User: The target is a glutathione S-transferase C-terminal domain-containing protein from Aeromonas: MKVYELRRAPNARRVRMFLAEKGIEMEYQQVDLGAGENLAPATIEMWSRFIEFNLWLPTGMAFRHITGFYKDRERVFPEWGEECKQQAQIWFDKLDARLAEVPYIAGERFTIADILALCTIDFGKVVGLRITPEQLHLQDWHDRVSARSSAQA

The starting design is a 90-residue minibinder: GEDLSSMSLDELIERYANSPDGVEAAVEYMRQLAEEYGLEDEELVEDAALAFANYLLEVYYLRNPGTDPEELLALRAAARRKVKAEFESR

Where does it sit?

Model: It covers a mostly helical target surface with two nonpolar patches, one around Phe50 and Phe53, the other around Trp80 and the loop residue Phe77. Polar target residues, including Arg49, Asn54, Glu83 and Lys94, border them. All structures and binding effects described here are computed, not measured.

User: Starting in binder helix 4, what does leucine 72 to methionine do?

Model: Leu72 rests against target Phe77 and Trp80. The substitution is predicted to be tolerated, and the starting design remains the reference, the best so far, on which each mutant is built. Methionine keeps both contacts, probably because it is similarly nonpolar.

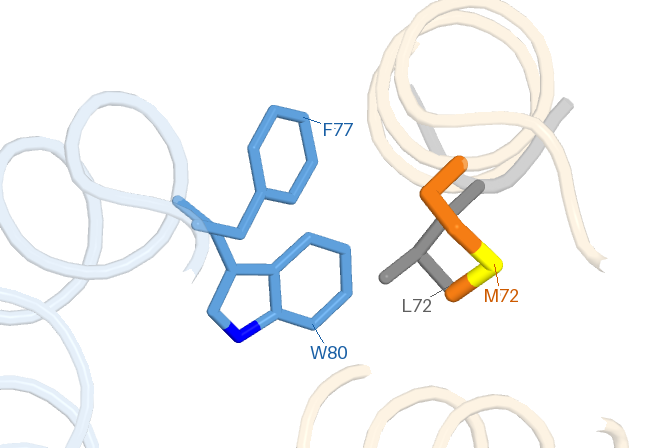
Leucine 72 to methionine, with the old side chain gray, the new one orange, and target Phe77 and Trp80 blue. Throughout, dashed lines are the polar contacts of just the one model drawn; the text goes by what most predictions agree on, which may be fewer bonds.

User: What about glutamate 43 to alanine with arginine 76 to lysine?

Model: Glu43, in helix 3, forms a salt bridge with target Lys94, while Arg76, in helix 4, engages target Trp80, Glu83 and Gln87. Predicted affinity is about unchanged. Ala43 has no steady partner, suggesting that bridge is dispensable, and Lys76 still touches Trp80 and pairs with Glu83.

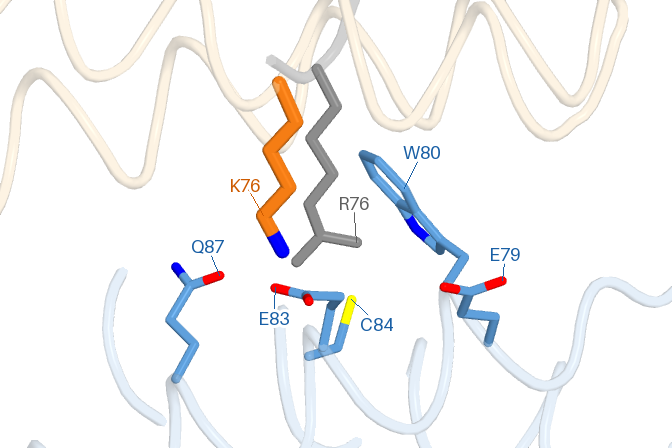
Arginine 76 to lysine, near target Trp80, Glu83 and Gln87.

User: And glutamate 58 to arginine with proline 65 to isoleucine?

Model: Glu58, in helix 3, pairs with target Arg64 and hydrogen-bonds to target His65 and Trp80. The backbone of loop residue Pro65 bonds to target Arg75. This mutant ranks far lower. It cannot be placed reliably on the target, so contacts offer no explanation, and neither substitution can be blamed alone.

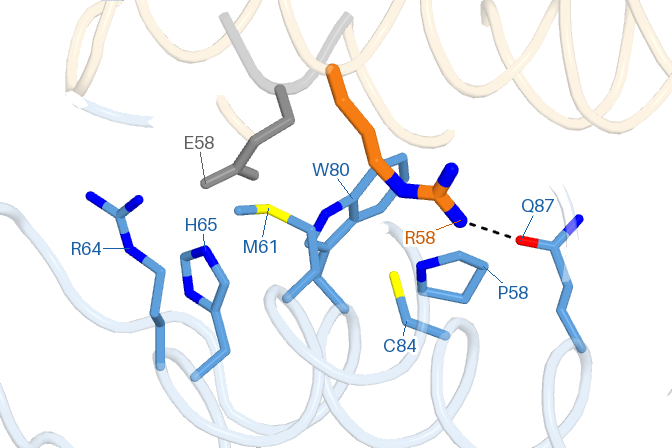
Glutamate 58 to arginine, near target Arg64, His65 and Trp80.

User: What happens with leucine 33 to tyrosine and glutamate 70 to lysine?

Model: Leu33, in helix 2, touches target Arg49; Glu70, in helix 4, has no stable contact. Predicted affinity rises, making this the reference. Tyr33 keeps Arg49 and adds a hydrogen bond to the backbone of target Glu45, while Lys70 grazes target Phe77. The new bond may help, but the substitutions share the credit.

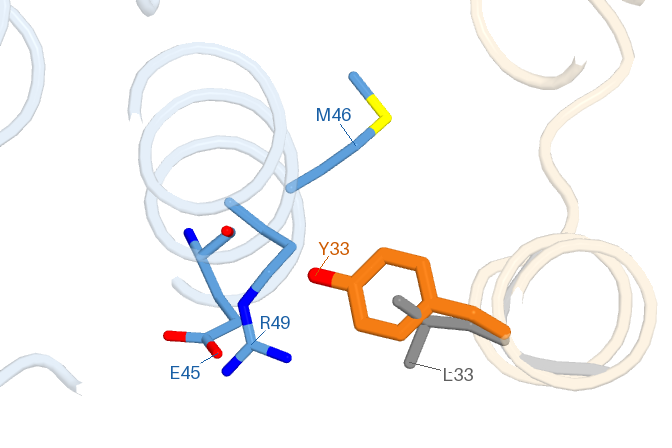
Leucine 33 to tyrosine near target Glu45 and Arg49, with the old binder overlaid on the new pose.

User: How does leucine 72 to histidine fare?

Model: Leu72 still contacts target Phe77 and Trp80. The substitution is expected to reduce affinity. His72 retains only Trp80, and its polar ring probably suits this aromatic patch less than leucine or methionine does.

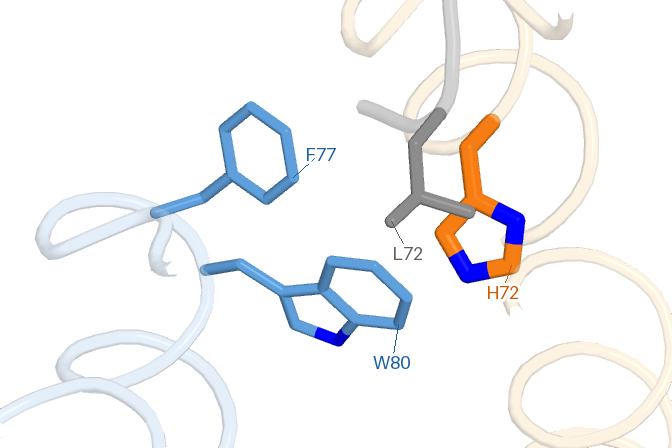
Leucine 72 to histidine, beside target Phe77 and Trp80.

User: What about tyrosine 29 to tryptophan with phenylalanine 52 to lysine?

Model: These residues, in helices 2 and 3, both touch target Phe53, and Tyr29 hydrogen-bonds to target Arg49. The mutant ranks lower. Trp29 holds neither contact, and Lys52 brings a charge beside Phe53. Either could be responsible.

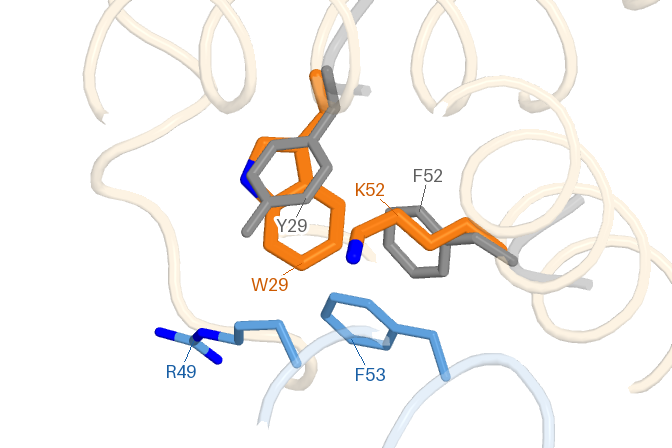
Tyrosine 29 to tryptophan and phenylalanine 52 to lysine, near target Arg49 and Phe53.

User: And tyrosine 33 to phenylalanine with alanine 48 to isoleucine?

Model: Tyr33 bonds to the target's Glu45 backbone and touches its Arg49; Ala48, in helix 3, meets target Phe50. Predicted affinity falls sharply. Phe33 lacks the hydroxyl for that bond, Ile48 meets target Phe50 and Phe53, and the binder shifts. Crowding is plausible, though the lost bond may also matter.

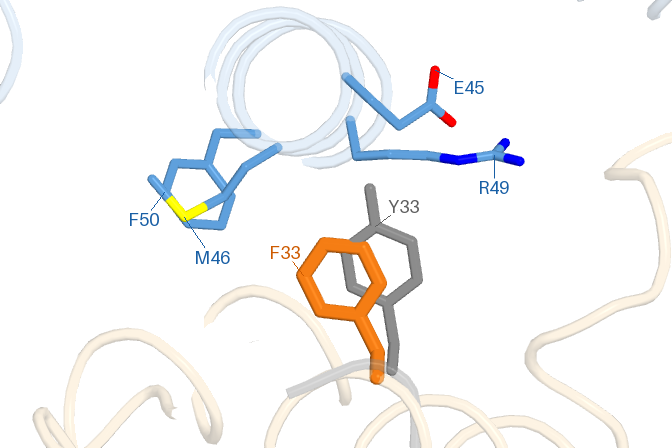
Tyrosine 33 to phenylalanine, near target Glu45, Met46 and Arg49.

User: What does alanine 48 to leucine do alone?

Model: Ala48 offers target Phe50 just a methyl group. Leucine is predicted to be very damaging. It also reaches target Phe53, but binder Tyr29 loses its contact with that ring. As with isoleucine, the space is probably too tight.

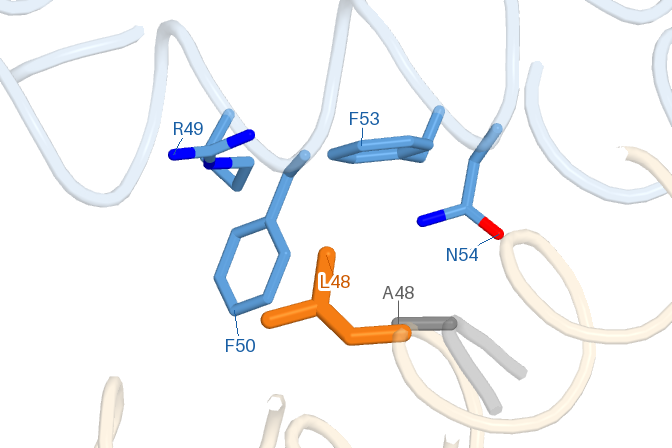
Alanine 48 to leucine, near target Phe50, Phe53 and Asn54.

User: How about glutamate 58 to serine?

Model: Glu58 lies against target Met61 and Trp80 and pairs with target Arg64. The mutant ranks about level with the reference and is not kept. Serine preserves the packing without the salt bridge, suggesting the charge contributes little.

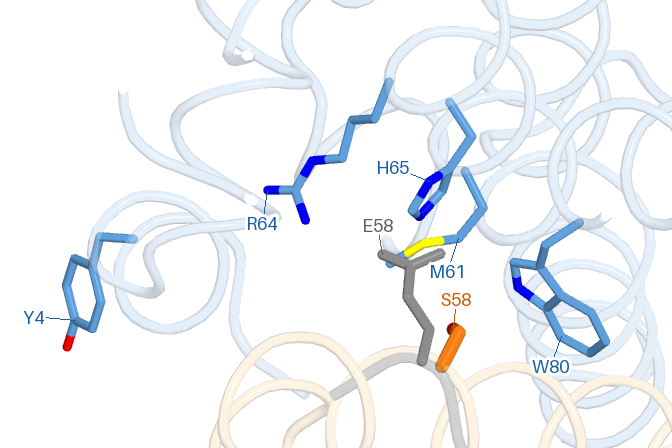
Glutamate 58 to serine, near target Met61, Arg64 and Trp80.

User: What about leucine 9 to phenylalanine with tyrosine 61 to arginine?

Model: Leu9, in helix 1, touches target Phe53, and Tyr61, in helix 3, contacts target Arg75. The pair is expected to reduce affinity greatly. Phe9 keeps its partner, but Arg61 turns to target His65, Phe77 and Trp80, and nearby binder backbone bonds to Arg75 disappear. That rearrangement or the extra bulk of Phe9 may be the cause.

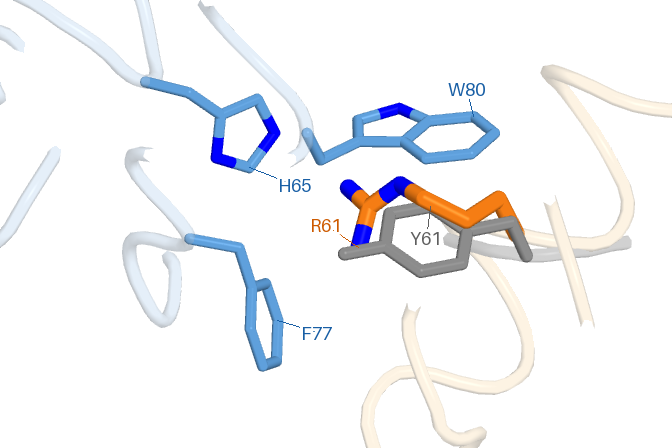
Tyrosine 61 to arginine near target His65, Phe77 and Trp80, with the old binder overlaid on the new pose.

User: And proline 65 to glycine?

Model: Pro65 makes a backbone hydrogen bond to target Arg75. The mutant ranks higher and becomes the reference. Gly65 only brushes Arg75, and binder Tyr61 lets go of it, but binder Met7, Leu12 and Leu62 gain contacts with target Arg49, Phe53 and Phe77, respectively. A more flexible loop may let the helices settle better.

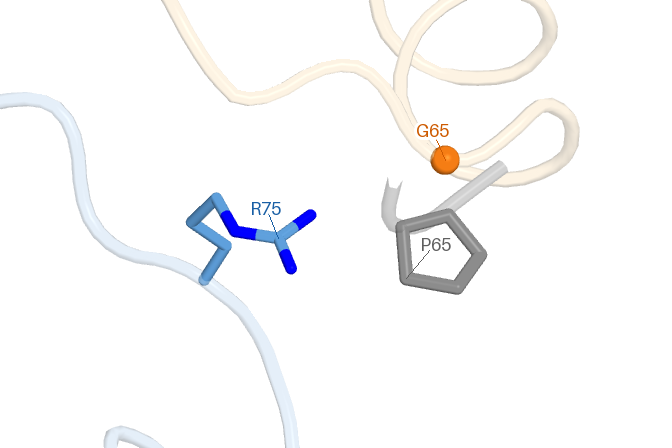
Proline 65 to glycine, near target Arg75.

User: What follows from glutamate 43 to arginine with leucine 72 to lysine?

Model: Glu43 pairs with target Lys94, and Leu72 covers target Phe77 and Trp80. Predicted affinity falls steeply, and no trustworthy pose emerges to show why. Repulsion from Lys94 and a charge on the aromatic patch are both chemically plausible.

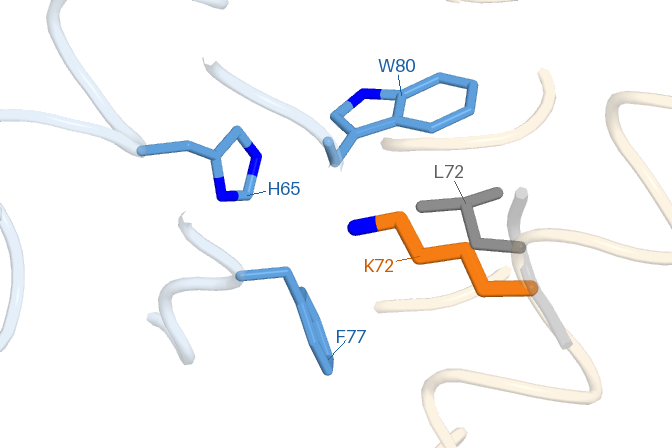
Leucine 72 to lysine, near target His65, Phe77 and Trp80.

User: How does leucine 62 to phenylalanine fare?

Model: Leu62, late in helix 3, touches target Phe77. The substitution is predicted to be damaging, even though Phe62 adds contacts with target His65 and Arg75. The larger ring may fit poorly, but the contacts do not establish that.

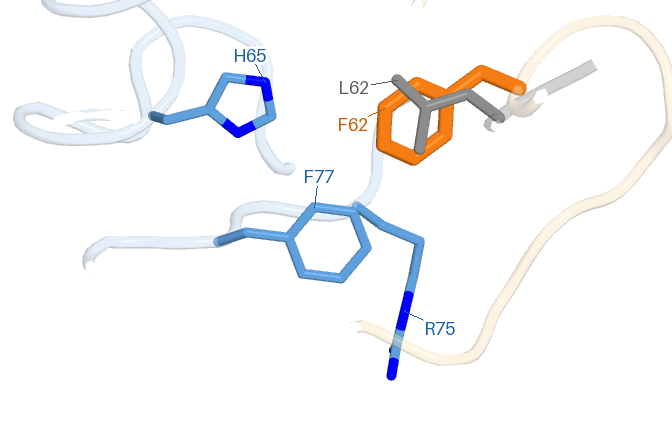
Leucine 62 to phenylalanine, near target His65, Arg75 and Phe77.

User: And threonine 67 to valine?

Model: Thr67, in the loop, leans on target Arg75. Predicted affinity falls. Val67 and binder Tyr61 and Asn64 form backbone bonds to Arg75, while the Met7, Leu12 and Leu62 contacts that came with Gly65 vanish. Gripping Arg75 may cost more useful contacts elsewhere.

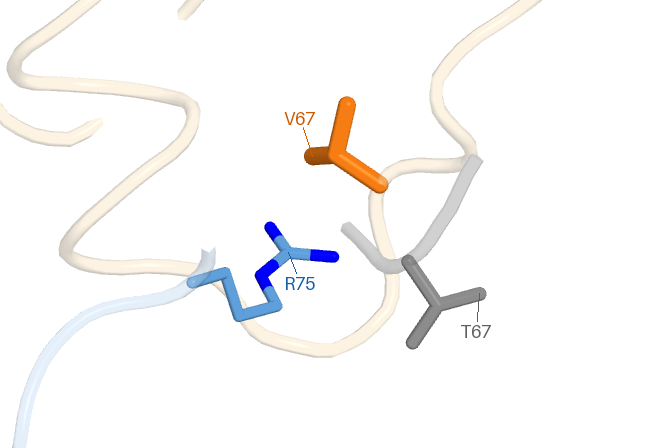
Threonine 67 to valine near target Arg75, with the old binder overlaid on the new pose.

User: What about alanine 48 to serine?

Model: Ala48 now touches target Phe50 and Phe53, and its backbone bonds to target Asn54. Serine is expected to enhance affinity greatly, and this mutant becomes the reference. Ser48 stays against Phe50 and hydrogen-bonds to Asn54. It probably supplies a polar partner while fitting where leucine and isoleucine seem too large.

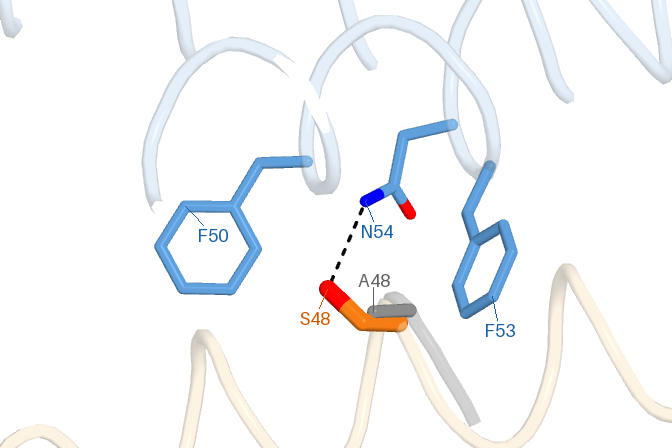
Alanine 48 to serine, near target Phe50, Phe53 and Asn54.

User: What does leucine 12 to arginine do?

Model: Leu12, in helix 1, lies against target Arg49 and Phe53. The mutant ranks much lower. Arg12 makes no lasting contact, and binder Met7 loses its bond to Arg49. Lost nonpolar packing and repulsion from Arg49 are likely reasons.

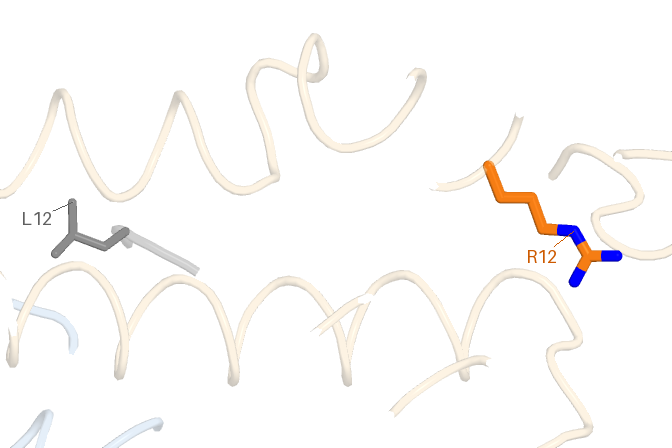
Leucine 12 to arginine, with the old binder overlaid on the new pose and no target residue near enough to draw.

User: And glutamate 58 to arginine with leucine 62 to valine?

Model: Glu58 contacts target Met61, Arg64, His65 and Trp80; Leu62 touches target Phe77. The pair is predicted to be tolerated, and the reference stands. Val62 scarcely reaches Phe77. Arg58 sits near the like charge of Arg64 but pairs with target Glu74, which may compensate. This hints that isoleucine 65 is the problem in the earlier Arg58 mutant, although the backgrounds differ.

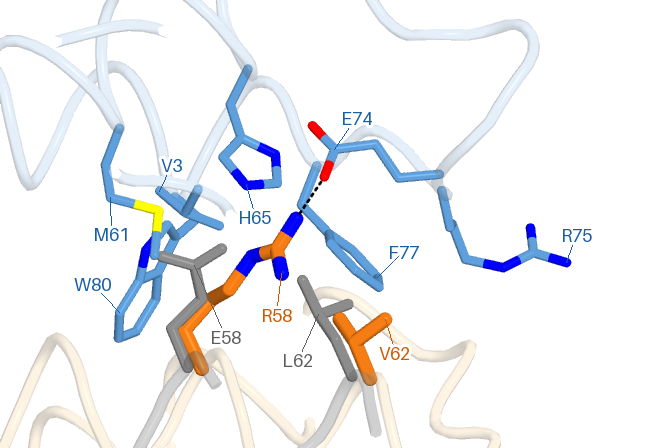
Glutamate 58 to arginine and leucine 62 to valine, near target His65, Glu74, Phe77 and Trp80.

User: Which design is best overall?

Model: It combines leucine 33 to tyrosine, glutamate 70 to lysine, proline 65 to glycine and alanine 48 to serine. It ranks far higher than the start, with a confidently predicted interface.

Its sequence is: GEDLSSMSLDELIERYANSPDGVEAAVEYMRQYAEEYGLEDEELVEDSALAFANYLLEVYYLRNGGTDPKELLALRAAARRKVKAEFESR

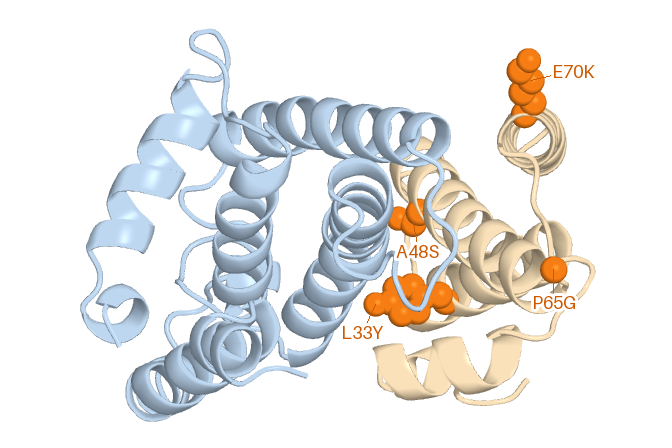
The final complex, with the target pale blue, the binder pale orange and the substituted side chains as orange spheres.

User: What does this target want from a binder?

Model: The predictions favor nonpolar cover for both aromatic patches: binder Leu9, Leu12, Tyr29 and Phe52 around target Phe53, and binder Leu62 with leucine or methionine at 72 on the target's Phe77 and Trp80 patch. They also favor a small hydrogen-bonding serine at binder position 48, facing target Asn54, and glycine at 65 with threonine at 67 in the binder loop. Binder Tyr33 is supported too, though only in combination with Lys70.

The salt bridges from binder positions 43 and 58 each appear dispensable. The predictions argue against bulk at 48, an aromatic ring at 62, arginine at 12 and polar side chains at 72.